# Side chains at the interface of a EutN minibinder

A methionine opens the chain of the ethanolamine utilization protein EutN from Gammaproteobacteria, and it offers a binder both a backbone to hydrogen-bond with and a flexible, nonpolar side chain to lean against. EutN is our target, and the binder is a 74-residue miniprotein.

Target sequence: MLIGKVTGNIWATRKQDGLSGFKLMIVELINPSEQETGQSLVAVDTVGAGIGDIVLVARGGAARRAIRPSEGPVDEAIVGIVDNMEVSR

Starting binder: SILDRYPPYIVRDANGNPIATAVIKPDGEIVDVDDDPEALEDAFIAAVRAGGRIVFDPVPGWDNDERVIFERRN

The binder's third strand pairs with that residue, target Met1. Its helix lies across target Met1, Ala62, Arg65 and Val79, and its fifth strand runs alongside the target strand from Asp83 to Ser88. All structures and outcomes here are computed predictions, untested in the laboratory. Each mutant is made from, and compared with, the current lead, which at first is the starting binder.

## The paired strands and their neighbours

The first mutant, I69T with E71R, is expected to reduce affinity. In the lead's fifth strand, Ile69 pairs with and rests against target Glu86, while Glu71 pairs with target Asp83 and Asn84 and makes a further hydrogen bond to Asn84. The mutant cannot be placed reliably on the target, so its contacts cannot tell us which change matters.

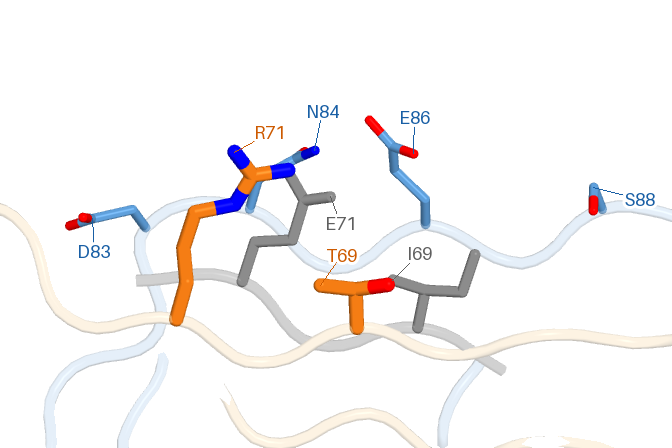
E71R and I69T beside target Asp83, Asn84, Glu86 and Ser88, with old side chains gray, new ones orange and target residues blue. Only one of the repeated predictions is pictured each time, with dashes for its possible hydrogen bonds; the text follows the consensus of the predictions, so the two can differ.

With G28I and V68R, the modelled interaction gets weaker. Binder Gly28, in the third strand, grazes the target around Ile3 and Asn31, and binder Val68 sits against target Pro32. A branched side chain may crowd the space beside the glycine, but the mutant's pose is uncertain and the two changes are not separated.

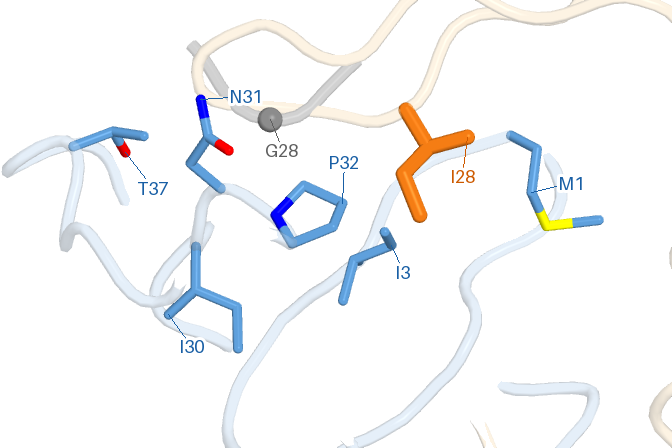
G28I, laid onto the earlier design's pose, near target Met1, Ile3, Ile30 and Asn31.

E71D alone leaves predicted affinity about the same. The shorter acid loses the extra hydrogen bond to target Asn84 but keeps the backbone pairing with Asp83 and Asn84, which suggests that the extra bond contributes little.

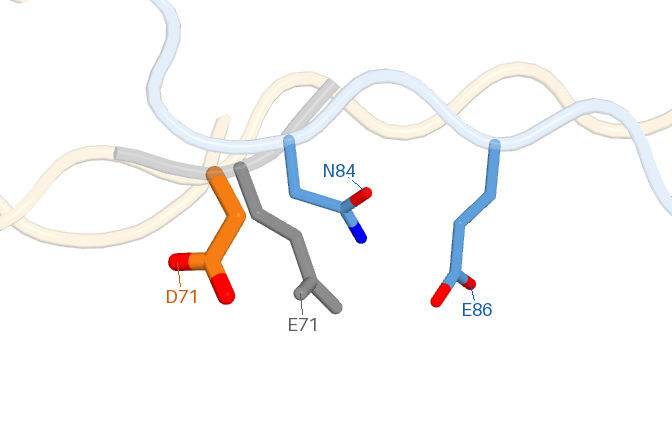
E71D beside target Asn84 and Glu86.

Combining L40A with I69T is expected to enhance affinity greatly. Binder position 40, in the helix, has no lasting target contact as leucine or alanine. Thr69 keeps the backbone bond to target Glu86 but no longer packs against it. Meanwhile binder Glu38, Glu41 and Asp42 gain contacts with target Arg65, including a salt bridge from Glu41, which lets go of target Met1 and Ala58. The helix may be settling differently, though neither change can take the credit alone. Both enter the current lead.

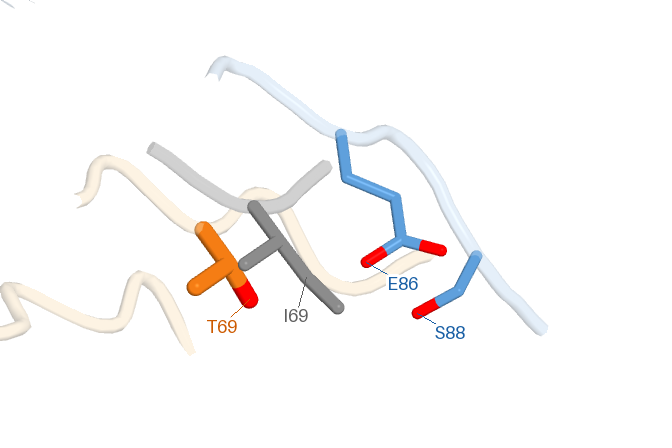
I69T beside target Glu86 and Ser88.

D65N with E71R makes the modelled interaction much weaker. Binder Asp65, in the loop before the fifth strand, forms a salt bridge with target Arg89, whereas neutral Asn65 only brushes Ser88 and Arg89. Binder position 71 keeps its backbone pairing. The lost charge pair is a plausible cause, but the new arginine may share the blame.

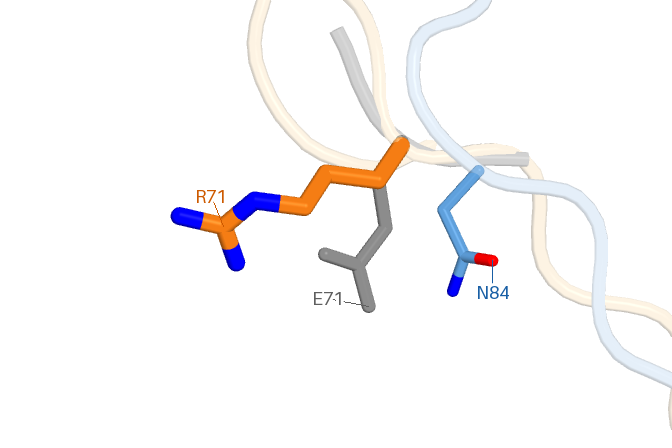
E71R beside target Asn84.

R72M makes the modelled interaction much stronger. Binder Arg72, in the fifth strand, makes only glancing contact with target Ile81 and Asp83. Methionine settles against target Leu56, Gly80, Ile81 and Val82, a nonpolar patch that probably suits an uncharged, flexible side chain far better. The gain comes even though binder Arg73 loses a backbone hydrogen bond to target Asp83. Met72 is carried forward.

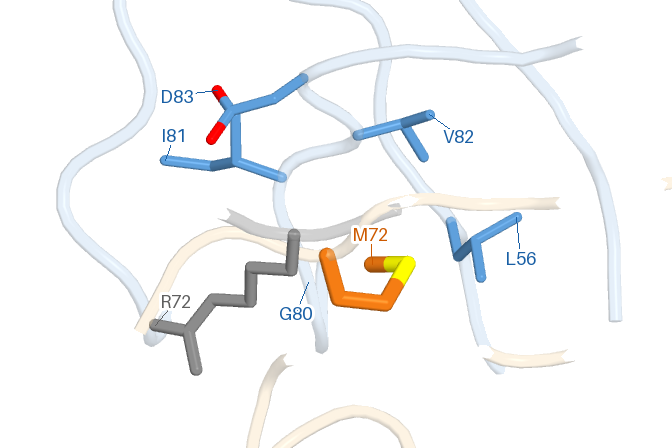
R72M among target Leu56, Gly80, Ile81, Val82 and Asp83.

## The third strand and the helix, with changes near the target's end

Predicted affinity falls with G28R and E66R together. Binder Arg28 gains a backbone bond to target Ile3, and binder Arg49 a hydrogen bond to target Thr46. However, reversing the charge at binder position 66 removes its salt bridge to target Arg89, and binder Ile24 and Val68 both leave target Pro32. These losses apparently outweigh the new bonds.

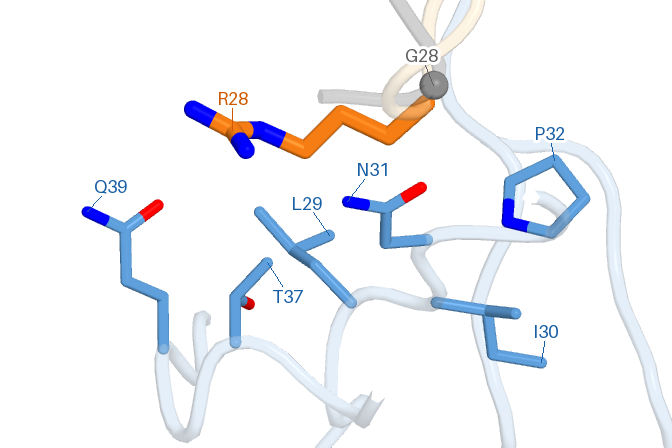
G28R near target Ile30, Asn31, Pro32 and Thr37.

The mutant carrying E29D and E71Y is expected to reduce affinity. Like the glutamate it replaces, binder Asp29 touches target Leu2 and forms a salt bridge with Arg59. Binder Tyr71 keeps the strand pairing and adds packing and a hydrogen bond with target Glu86. The contacts do not explain the decline, a reminder that a busier interface need not be a better one.

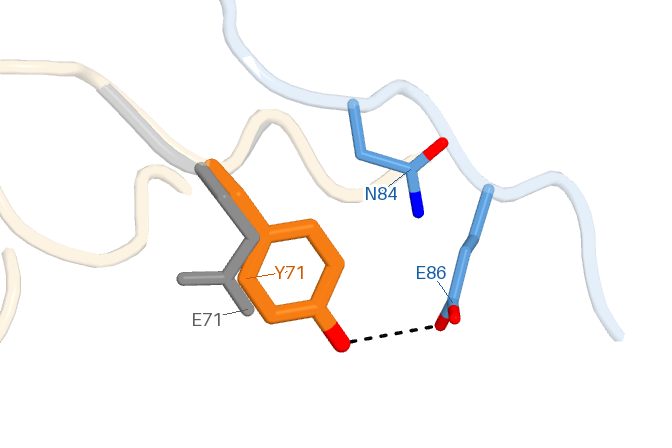
E71Y beside target Asn84 and Glu86.

When I45M joins V68N, the modelled interaction gets far weaker. In the lead, helix residue Ile45 lies against target Met1 and Val79, and binder Val68 against target Pro32. No dependable pose emerges for the mutant. Reshaping one nonpolar contact while making another polar may be more than the interface tolerates.

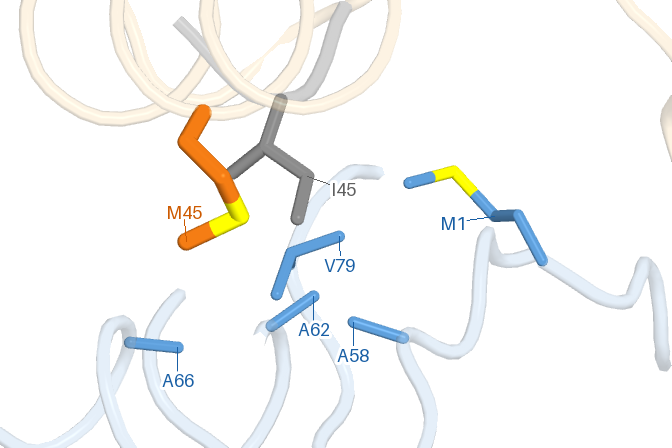
I45M with target Met1, Ala58, Ala62, Ala66 and Val79.

## Positions at and beyond the rim

D57E has no clear effect on predicted affinity. This binder position, in the fourth strand, makes no consistent target contact with either acid, so the extra length presumably has nothing to act on.

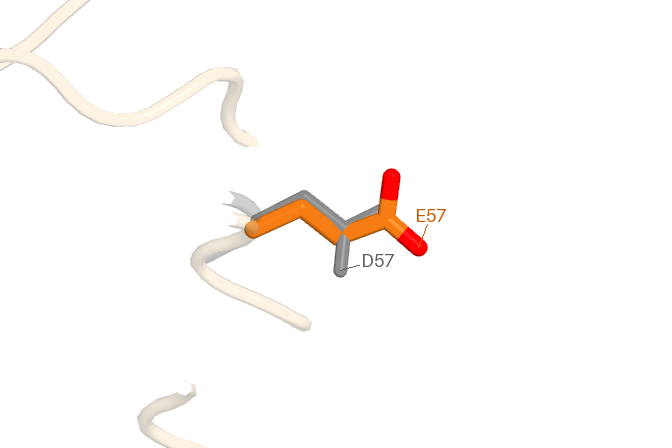
D57E, with no target residue close enough to be drawn.

The modelled interaction holds steady with P26E. Proline and glutamate differ sharply in flexibility and charge, yet in this binder loop each only skims target Asn31, which may be why the difference hardly registers.

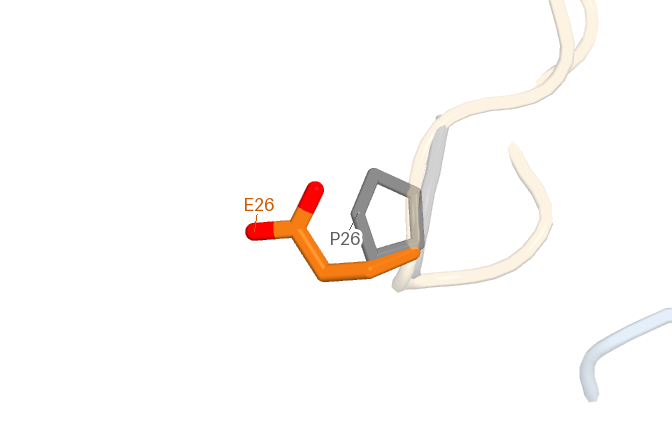
P26E, with no target residue within drawing range.

## The nonpolar face and its border

F70L leaves expected affinity essentially unchanged. Binder Phe70 lies against target Ile3, Val82 and Met85, and leucine keeps the latter two while trading Ile3 for Leu56. The patch seems to accept either an aromatic or an aliphatic side chain. The current lead keeps phenylalanine.

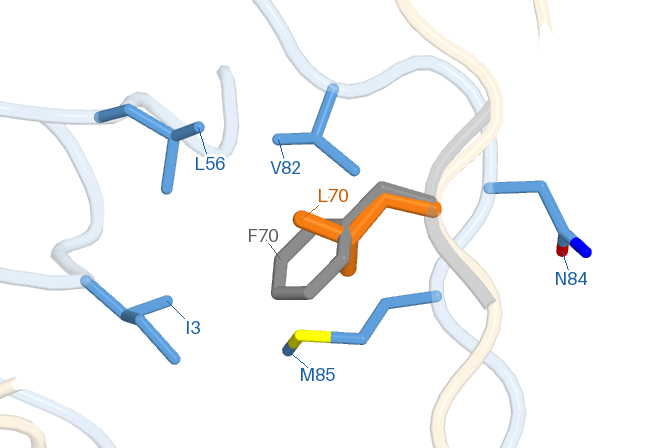
F70L among target Ile3, Leu56, Val82 and Met85.

D32F is expected to enhance affinity. Binder Asp32, in the third strand, has no stable target contact. Phenylalanine lightly touches target Met1, and binder Phe44 gains packing against target Leu56. With so little direct contact, the benefit may be partly indirect, through replacing a charge at the edge of a nonpolar cluster. Phe32 joins the current lead.

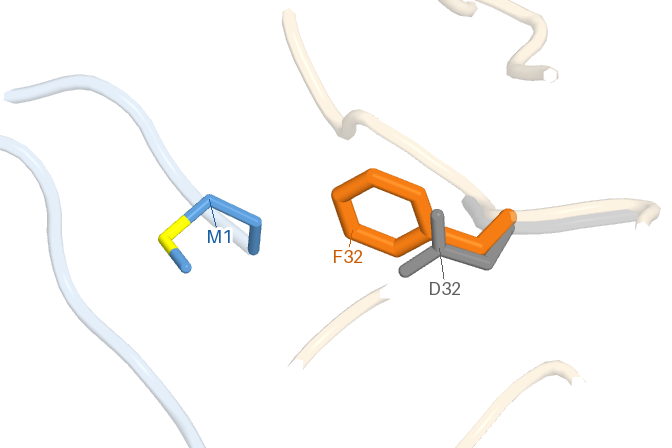
D32F beside target Met1.

On this new lead, D27N with F70L makes little difference to the modelled interaction. Binder loop position 27 stays in faint contact with target Ile30, Asn31 and Thr37, charged or not. Binder Leu70 again exchanges target Ile3 for Leu56. Neither change is kept.

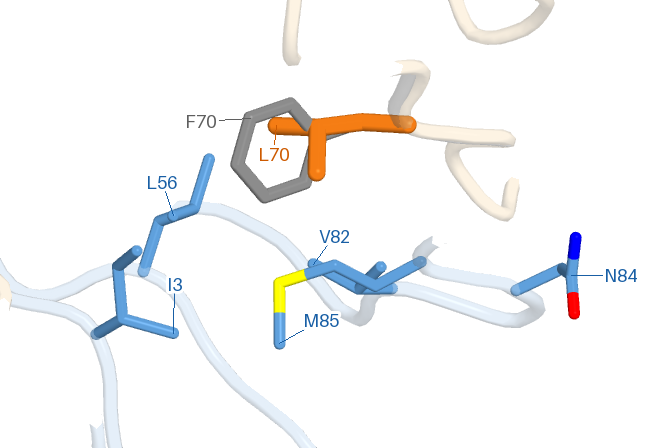
F70L with target Ile3, Leu56, Val82, Asn84 and Met85.

## Along the target's terminal strand

With E66H, predicted affinity stays about level. Binder Glu66 touches target Val87 and forms a salt bridge with Arg89. Histidine packs against both without the bridge, and binder Asp65 stops packing on target Arg89. The charge pair at position 66 therefore looks replaceable.

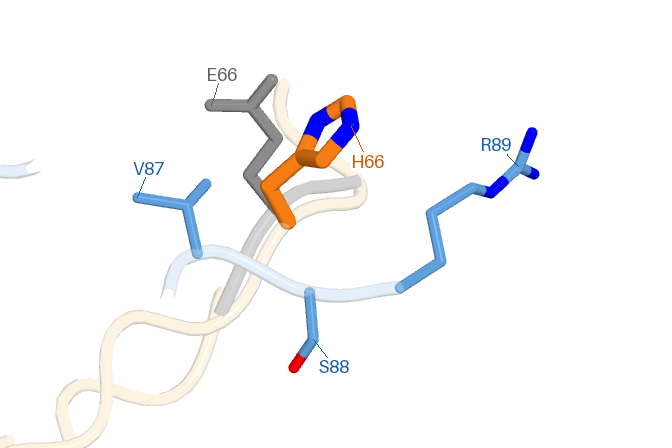
E66H beside target Val87, Ser88 and Arg89.

V68R, now made alone, is neutral for the modelled interaction. The longer side chain rests on target Val87 instead of Pro32, and binder Ile30 loses contact with target Ile3. This tolerance points to G28I as the likelier problem in the earlier pair, although the lead has changed since then.

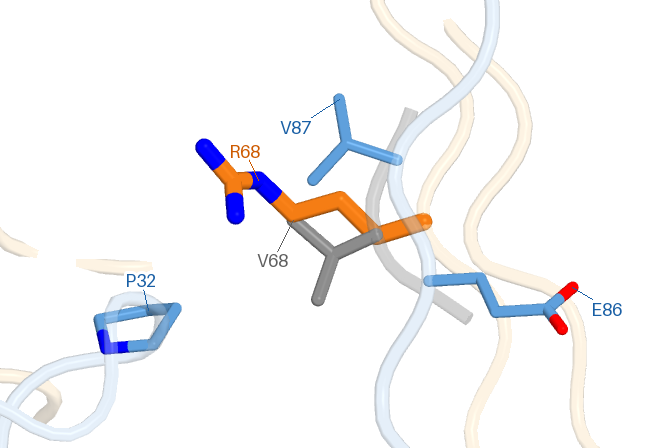
V68R near target Pro32, Glu86 and Val87.

R67H is expected to leave affinity much as it is. Both binder residues hydrogen-bond to target Ser88 backbone to backbone, a contact that needs no particular side chain.

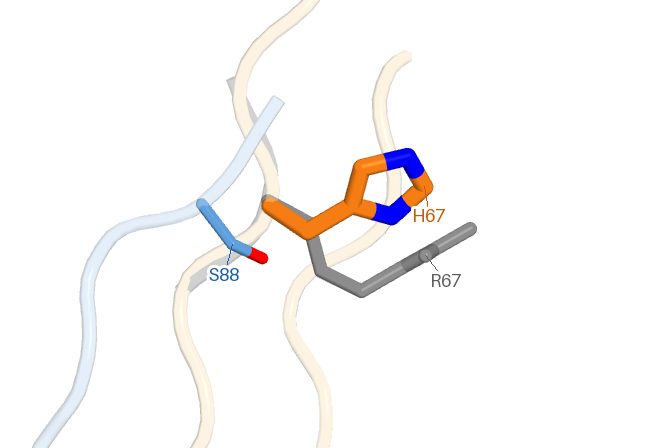
R67H beside target Ser88.

R67Q together with M72Y weakens the modelled interaction. Binder Gln67 preserves the backbone bond to target Ser88. Binder Tyr72 still meets target Leu56, Gly80 and Val82 but loses Ile81, and binder Val48 comes away from target Val79. New contacts from binder Phe32, Glu41 and Val68, to target Met1, Arg65 and Val87 respectively, do not compensate. A rigid ring may fit the patch less well than methionine, though the change is not tested alone.

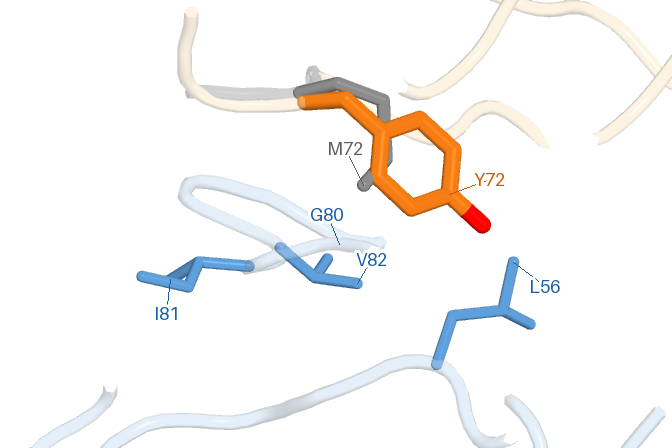
M72Y among target Leu56, Gly80, Ile81 and Val82.

## The whole interface

The best design carries D32F, L40A, I69T and R72M, and its predicted interaction is far stronger than that of the starting binder.

Final binder: SILDRYPPYIVRDANGNPIATAVIKPDGEIVFVDDDPEAAEDAFIAAVRAGGRIVFDPVPGWDNDERVTFEMRN

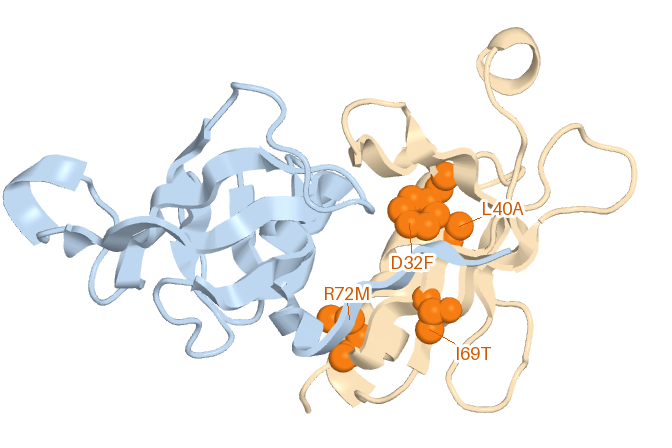
The final complex, with the target pale blue, the binder pale orange and the side chains that differ from the start as orange spheres.

The predictions favor a binder that pairs backbones with both ends of the EutN chain and covers the nonpolar surface between them. Binder Ile30 pairs with target Met1, while binder positions 67, 69, 71 and 73 pair along target Ile81 to Ser88. The clearest side-chain preference is for flexible, nonpolar methionine at binder position 72, against target Leu56 and Gly80 to Val82. On the binder, position 70 takes phenylalanine or leucine, position 32 does better with phenylalanine than aspartate, and Ala40 and Thr69 are supported only as a pair. Binder Phe44, Ile45 and Val48 complete the cover over target Met1, Leu56 and Val79.

Around this core, the favored design sets acids against the target's arginines: binder Glu29 at Arg59, Glu38 and Asp42 at Arg65, and Asp65 and the replaceable Glu66 at Arg89. The predictions argue against arginine at binder position 72. More tentatively, because these changes come in pairs, they disfavor a bulky residue at 28, loss of the acid at 65, arginine at 66 or 71, tyrosine at 72, and the combinations E29D with E71Y and I45M with V68N.